Side-chain swaps in a minibinder against a STAS domain

The target was a STAS domain-containing protein from Chloroflexota.

Target sequence: MEIKVSTQNGRVPITILHVDGNLDSNTAVPFQKKAEELIKGGARYILIDLAHSSFVTSRGLGAIHQIFKELNAIHPDATLNEEDIRKGIFAGTYTSPYLKVANLSEESKLVFKTTGFDLYIESYDDTKEAIAAF

Starting binder sequence: DDDLDFMFEIFLRLADIFLELLKRKKKKDEKSEEKLRQILKEATEKVEDFAKEYKDDPDVQFLYRRWKRYVREFFRKKR

Folding the sequences together gives this model.
Amino acid sequence: MEIKVSTQNGRVPITILHVDGNLDSNTAVPFQKKAEELIKGGARYILIDLAHSSFVTSRGLGAIHQIFKELNAIHPDATLNEEDIRKGIFAGTYTSPYLKVANLSEESKLVFKTTGFDLYIESYDDTKEAIAAF
Amino acid sequence: DDDLDFMFEIFLRLADIFLELLKRKKKKDEKSEEKLRQILKEATEKVEDFAKEYKDDPDVQFLYRRWKRYVREFFRKKR
């Protein structure tokens, strides 16, 4: 697995993680650690580009969830407690403002939908749409 | 009491069941429609048993209905 990092300016500065390879039990830890380094270095809005990733596993989903929590913890305007975030997620009134994914394969889209991951992490069919949504 | 970690544990349980279903569906020695129906039935029973453990949690019940809908649609289009 290779992770390339780029930045793009939308309404906010966006750090894009270009994942080349699957998000699975072998790659989830290195992927999460890379994102954590970027957040320590000042990244506040992260886009995960999965155009070159055909598959995501439970371990990959775990890494994405931890990045979601870390971005929530670092943002000064993230004032909702976890109970209210969960309520918003299931009511359809909350998605992460700080973390989005793009270019999911059809199989990975189904993993997101069957798990409920799509309820709080917005997914876009291309990078331009994702950047514009921040 | 971490509501987001609990929510994610539910998502992981659903993911594990679905991912195992996908893995079995892809096996070359699963040739017949009967075998595919059986593996779908087994996966659905696991999700149903899990949902029964949380019958009083409306979020879990909502996720169970979504799981069934998306998995059933996926298998219908593949027949």

All structures and outcomes described here were predicted by computation, and none was measured in the laboratory.

The first mutant combined L4I, D5W and R66E, and came out far behind the starting design in the prediction. In the binder's first helix, Leu4 had rested against the target's Phe68, Glu82 and Ile85, while Asp5 bonded to His65 and Lys69. Binder Arg66, in the third helix, had paired with target Asp118. The mutant could not be placed reliably, perhaps because both salt bridges were removed. The starting design remained the current lead.

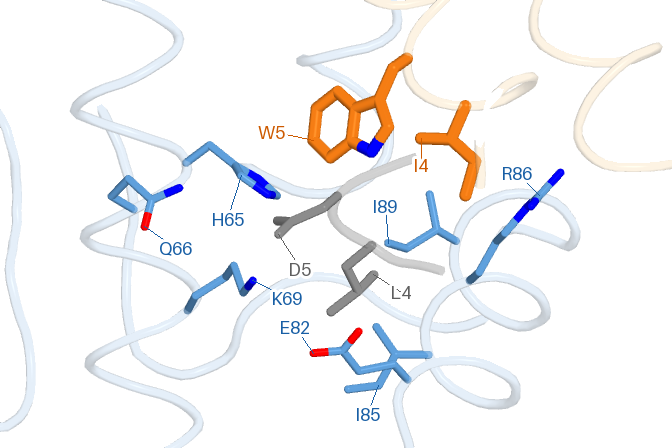
D5W and L4I are overlaid on the earlier pose near target His65, Lys69 and Ile85, with old side chains gray, new ones orange and target residues blue. Throughout, dashed lines are the polar contacts of just the one model drawn; the text counts only contacts that most of the models share.

With L12I, D16R and K26H, predicted affinity was essentially unchanged. Along the first helix, Ile12 added target Leu61 to its contacts, Arg16 lost the hydrogen bond to target Ser58, and His26 replaced a salt bridge to target Glu107 with a hydrogen bond. Gains and losses may have cancelled, and the swaps were not kept.

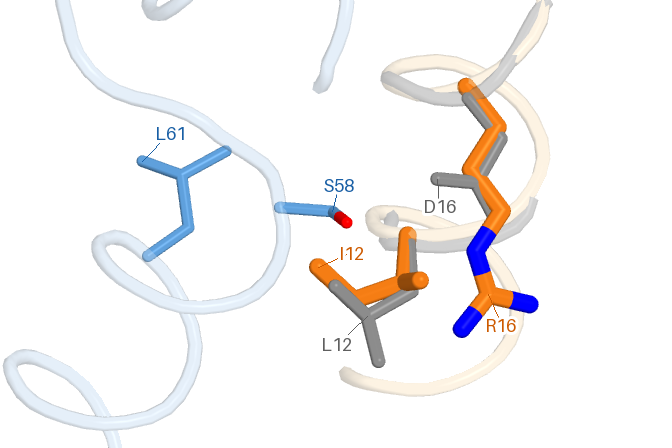
L12I and D16R are shown beside target Ser58 and Leu61.

The pair D2S and Y70K came out level in the prediction and was also set aside. Near the binder's N-terminus, Ser2 hydrogen-bonded to target Glu82, removing a close approach of like charges but giving up a salt bridge to Lys69. In the third helix, position 70 shifted from target Lys113 to Thr114.

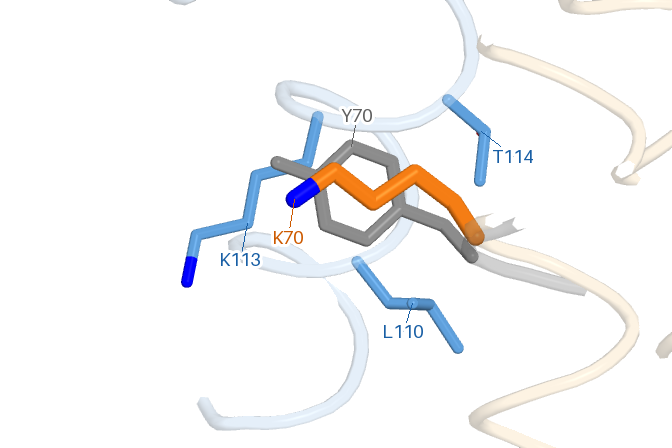
Y70K is shown with target Leu110, Lys113 and Thr114.

Together, D3K and L19I were predicted to impair binding. Binder Lys3 only grazed the target, and positions 3 and 4 both lost their backbone hydrogen bonds to target Glu82. Binder Ile19 traded target Ser58 for Val111. A looser hold at the start of the helix could explain the decline, although neither swap was tried alone.

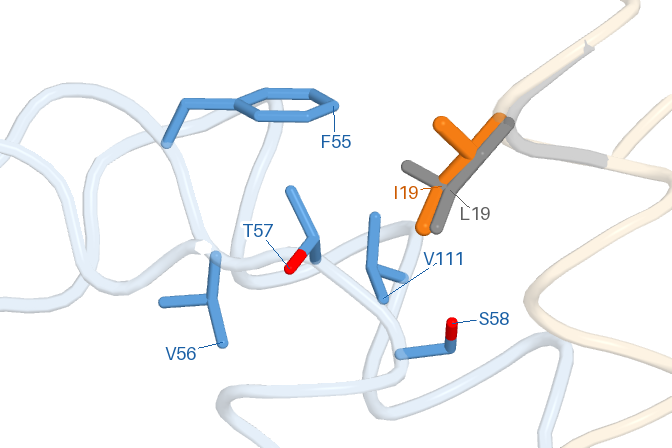
L19I is shown among target Phe55, Thr57, Ser58 and Val111.

Predicted affinity decreased with L4F, F6I and L19I. The larger binder Phe4 reached target His65, Arg86, Ile89 and Tyr120, but left Glu82 and Ile85, and binder Asp3 lost its hold on Glu82 and Glu83. Binder positions 6 and 19 also parted from target Arg86 and Phe55, respectively. These losses apparently outweighed the ring's wider reach.

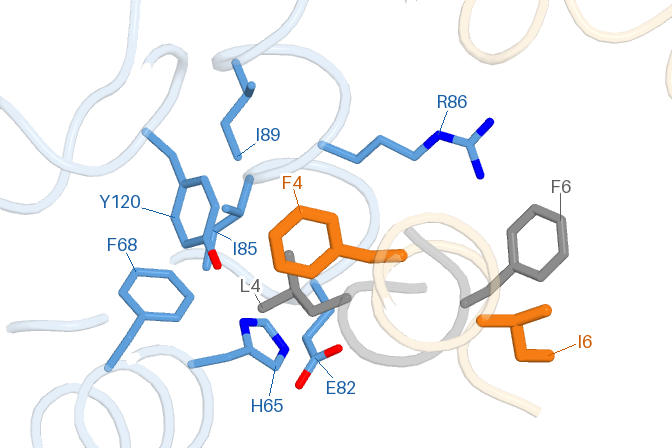
L4F and F6I are shown near target His65, Phe68, Glu82 and Arg86.

A mutant carrying F8W and L19H was predicted to destabilize the complex. Binder Phe8 had lain against target Leu61, Gly62, His65 and Phe117, and the bulkier tryptophan lost Leu61. Binder His19 hydrogen-bonded to the backbone of target Val56 but lost Phe55. Extra bulk at one site or polarity at the other may have suited this largely nonpolar surface poorly.

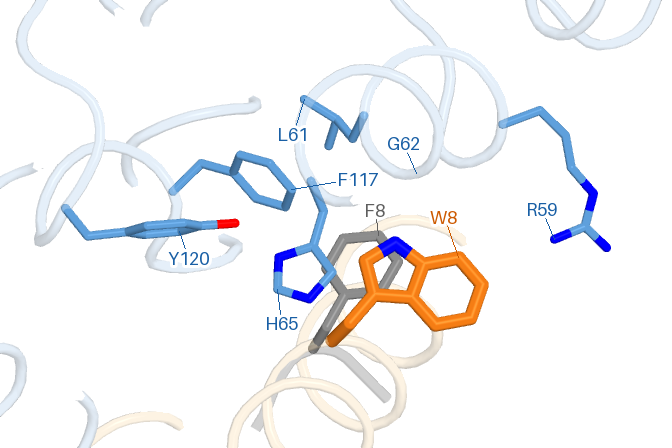
F8W is shown against target Leu61, Gly62, His65 and Phe117.

The swaps D16S, F18N and D59M sharply decreased predicted affinity. Binder Phe18 had covered target Leu110, Val111 and Thr114, whereas the small, polar asparagine offered only a hydrogen bond to Thr114. Binder Ser16 lost the bond to target Ser58, and Met59, in the third helix, could not form the salt bridge to target Arg86. Any of these losses could have contributed.

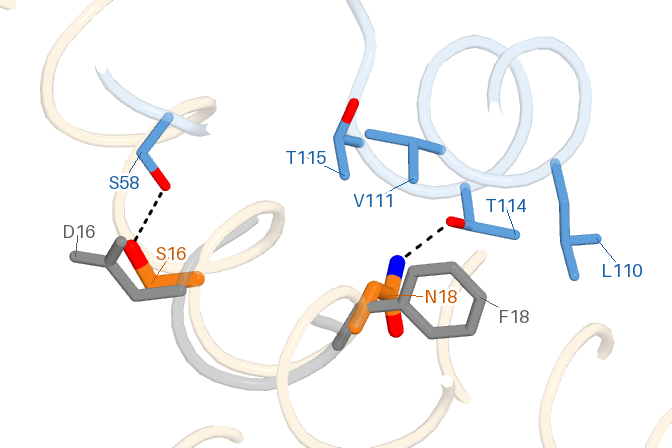
F18N and D16S are shown with target Ser58, Leu110, Val111 and Thr114.

Combining D3N, F6K and V71H made little difference to predicted binding. Binder Asn3 preserved the contacts with target Glu82 and Glu83, as a backbone hydrogen bond needs no side-chain charge. Binder Lys6 merely brushed target Arg86, and His71 made no lasting contact, suggesting that both positions were peripheral. The starting design was still the current lead.

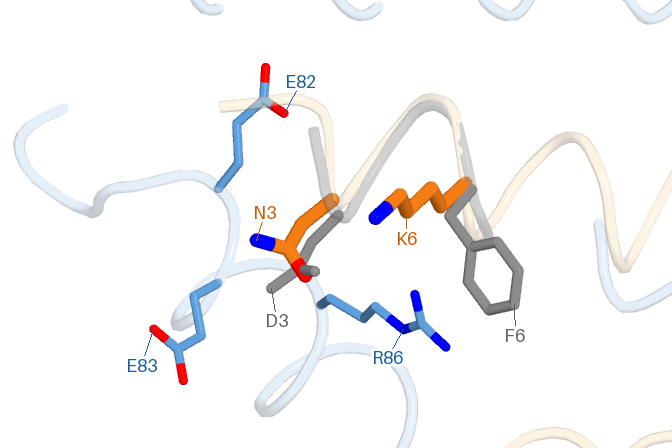
D3N and F6K are shown beside target Glu82, Glu83 and Arg86.

The set F11Y, L63E and V71A was predicted to destabilize the complex severely, and no dependable arrangement emerged. Binder Phe11 had nestled among target Phe90, Thr115, Gly116, Phe117 and Tyr120. From the third helix, Leu63 had also met Phe90, while Val71 only skimmed target Thr114. Burying a hydroxyl or a carboxylate among aromatic rings was plausibly costly, since each must shed water.

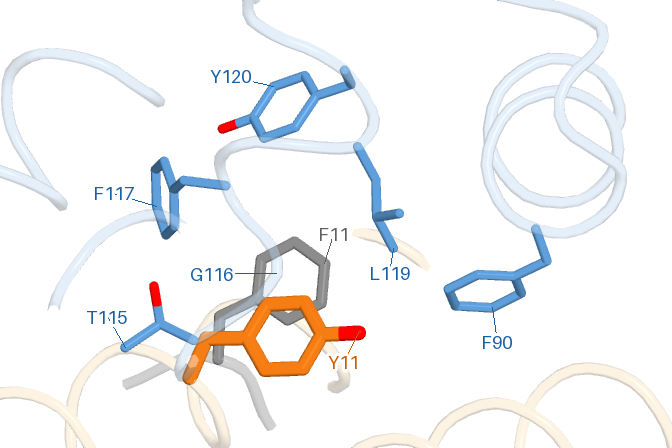
F11Y is shown among target Phe90, Thr115, Phe117 and Tyr120.

A mutant carrying L4F, F11M and I39L came out ahead in the prediction and became the current lead. Binder Phe4 again spread toward target Ile89 and Tyr120, this time retaining Glu82. Binder Met11 kept target Thr115, Gly116 and Tyr120 but left Phe90 and Phe117, and Leu39, in the second helix, had no persistent target contact. Flexible, nonpolar methionine may have fitted better than a rigid ring. L4F had already appeared in a losing mutant, however, and no single swap could be credited.

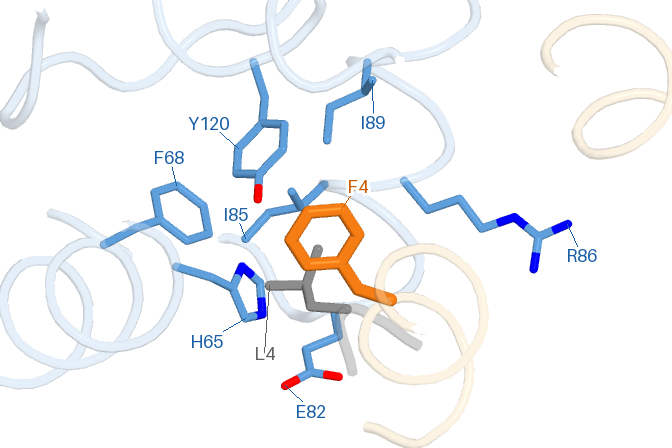
L4F is shown with target Phe68, Glu82, Ile89 and Tyr120.

On this new background, F18L, L19S and D59I were predicted to impair binding greatly. Binder Leu18 no longer reached target Thr114, Ser19 gave up close contact with target Phe55 and Thr57, and Ile59 lost the salt bridge to target Arg86. Once more, a smaller residue at 18 and an uncharged one at 59 accompanied a large decline.

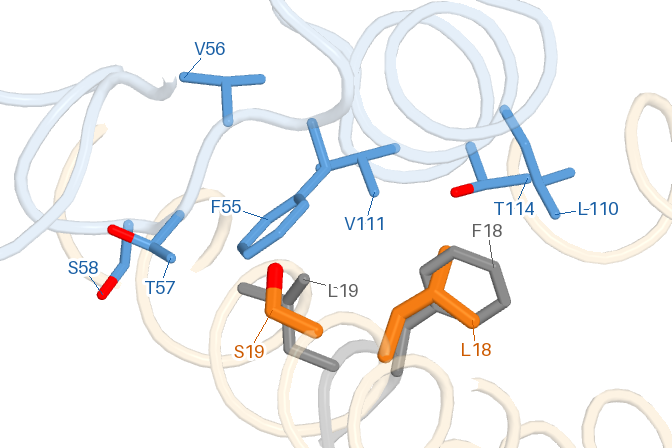
L19S and F18L are shown near target Phe55, Thr57, Val111 and Thr114.

Predicted affinity fell steeply with F4M, A15V and L63F. The binder's placement became uncertain, leaving only the old contacts as clues. Binder Ala15 had sat lightly against target Ser58, Leu61 and Thr115, and Leu63 against target Phe90, so larger residues may have crowded these sites. Losing the ring at position 4 may also have mattered.

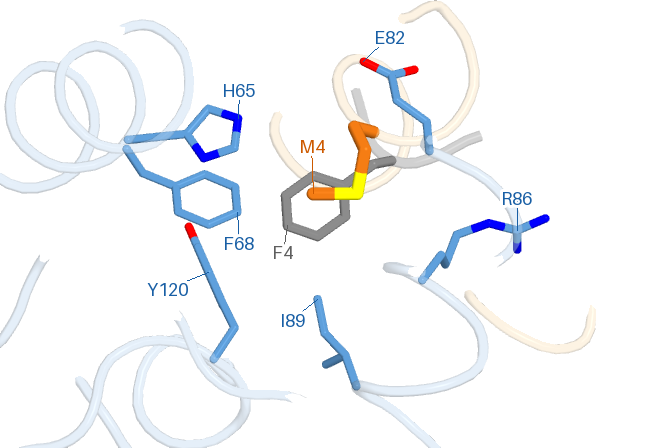
F4M is shown beside target His65, Phe68, Ile89 and Tyr120.

The pair D1I and L63W came out far behind the current lead in the prediction. Although binder Ile1 gained a backbone hydrogen bond to target Glu82, Trp63 left target Phe90 and bonded to the backbone of Thr115. Neighboring binder Phe62 lost target Leu119. The bulky indole was the likelier cause, as every mutant that replaced Leu63 had fared badly.

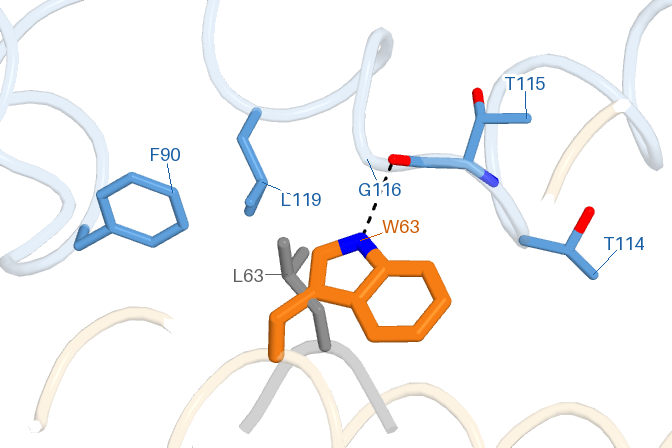
L63W is shown with target Phe90, Thr115 and Leu119.

Introducing D1Y, D3R and F18H was predicted to destabilize the complex strongly, with no well-defined binding mode. In the current lead, Asp1 had no regular partner, but Asp3 formed a salt bridge with target Arg86, which an arginine would tend to repel. Histidine at binder position 18 was probably also too polar for target Leu110 and Val111.

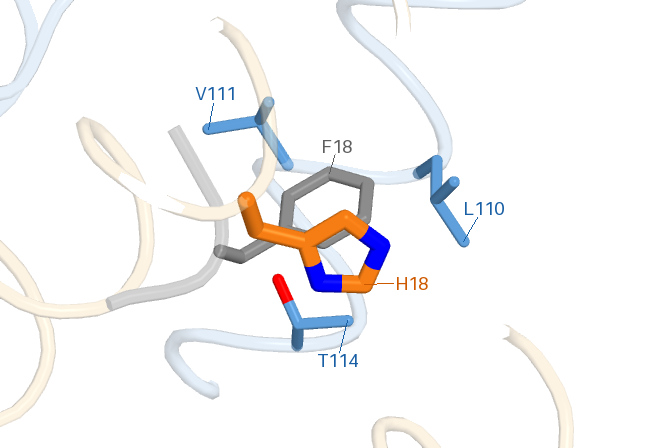
F18H is shown against target Leu110, Val111 and Thr114.

With F4L and F8V, predicted affinity increased, and this mutant became the current lead. The restored binder Leu4 touched target His65, Phe68, Glu82 and Ile85. Binder Val8 kept target His65 and Phe117 but released Gly62. Meanwhile, binder Leu12 gained target Leu61 and Gly62, and Met11 gained target Phe117 while losing Tyr120. Removing two rings may have let the first helix settle more snugly.

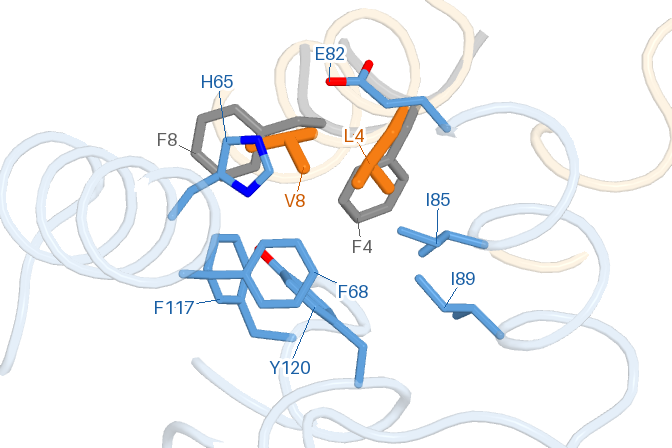
F4L and F8V are shown among target His65, Phe68, Ile85 and Phe117.

The swaps D2S and D5E left predicted affinity about where it was and were not retained. Binder Ser2 again hydrogen-bonded to target Glu82. Binder Glu5 reproduced the aspartate's bonds to target His65 and Lys69, suggesting that either acid could serve.

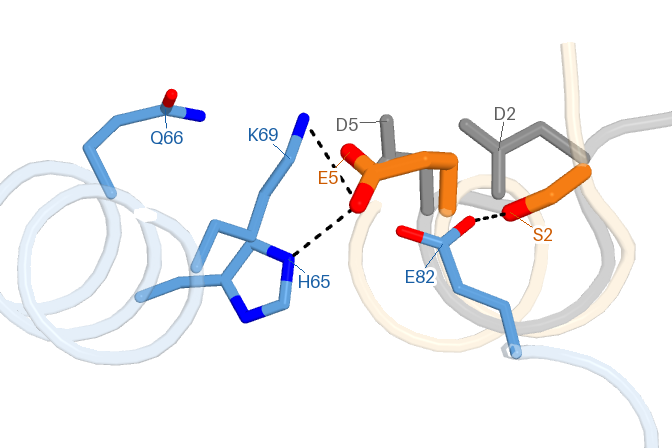
D5E and D2S are shown near target His65, Lys69 and Glu82.

The best design overall carried F8V, F11M and I39L. It came out far ahead of the start in the prediction, with a confidently modelled interface.

Final binder sequence: DDDLDFMVEIMLRLADIFLELLKRKKKKDEKSEEKLRQLLKEATEKVEDFAKEYKDDPDVQFLYRRWKRYVREFFRKKR

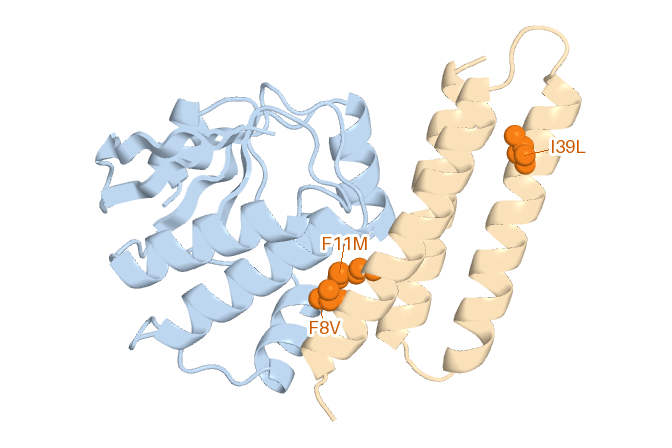
The final complex is shown with the target pale blue, the binder pale orange and the side chains changed by F8V, F11M and I39L as orange spheres.

For this target, the predictions favored a nonpolar face on the binder's first helix: moderately sized Leu4, Val8, Met11 and Leu12 around target Phe68, His65 and Phe117, followed by small Ala15, aromatic Phe18 over target Leu110 and Val111, and Leu19 by target Thr57. The third helix supplied Leu63 against target Phe90. Complementary charges bordered this core, with binder acids at 5 and 59 facing target Lys69 and Arg86, and binder Arg66 facing target Asp118. Binder positions 2, 6, 26 and 70 appeared more tolerant.

Because swaps always came in groups, the individual cautions remained inferences. The predictions disfavored polar residues at binder positions 11, 18 and 19, a smaller residue at 18, added bulk at 8, 15 or 63, a charge at 63, a positive charge at 3, and loss of the salt bridges at 5, 59 and 66.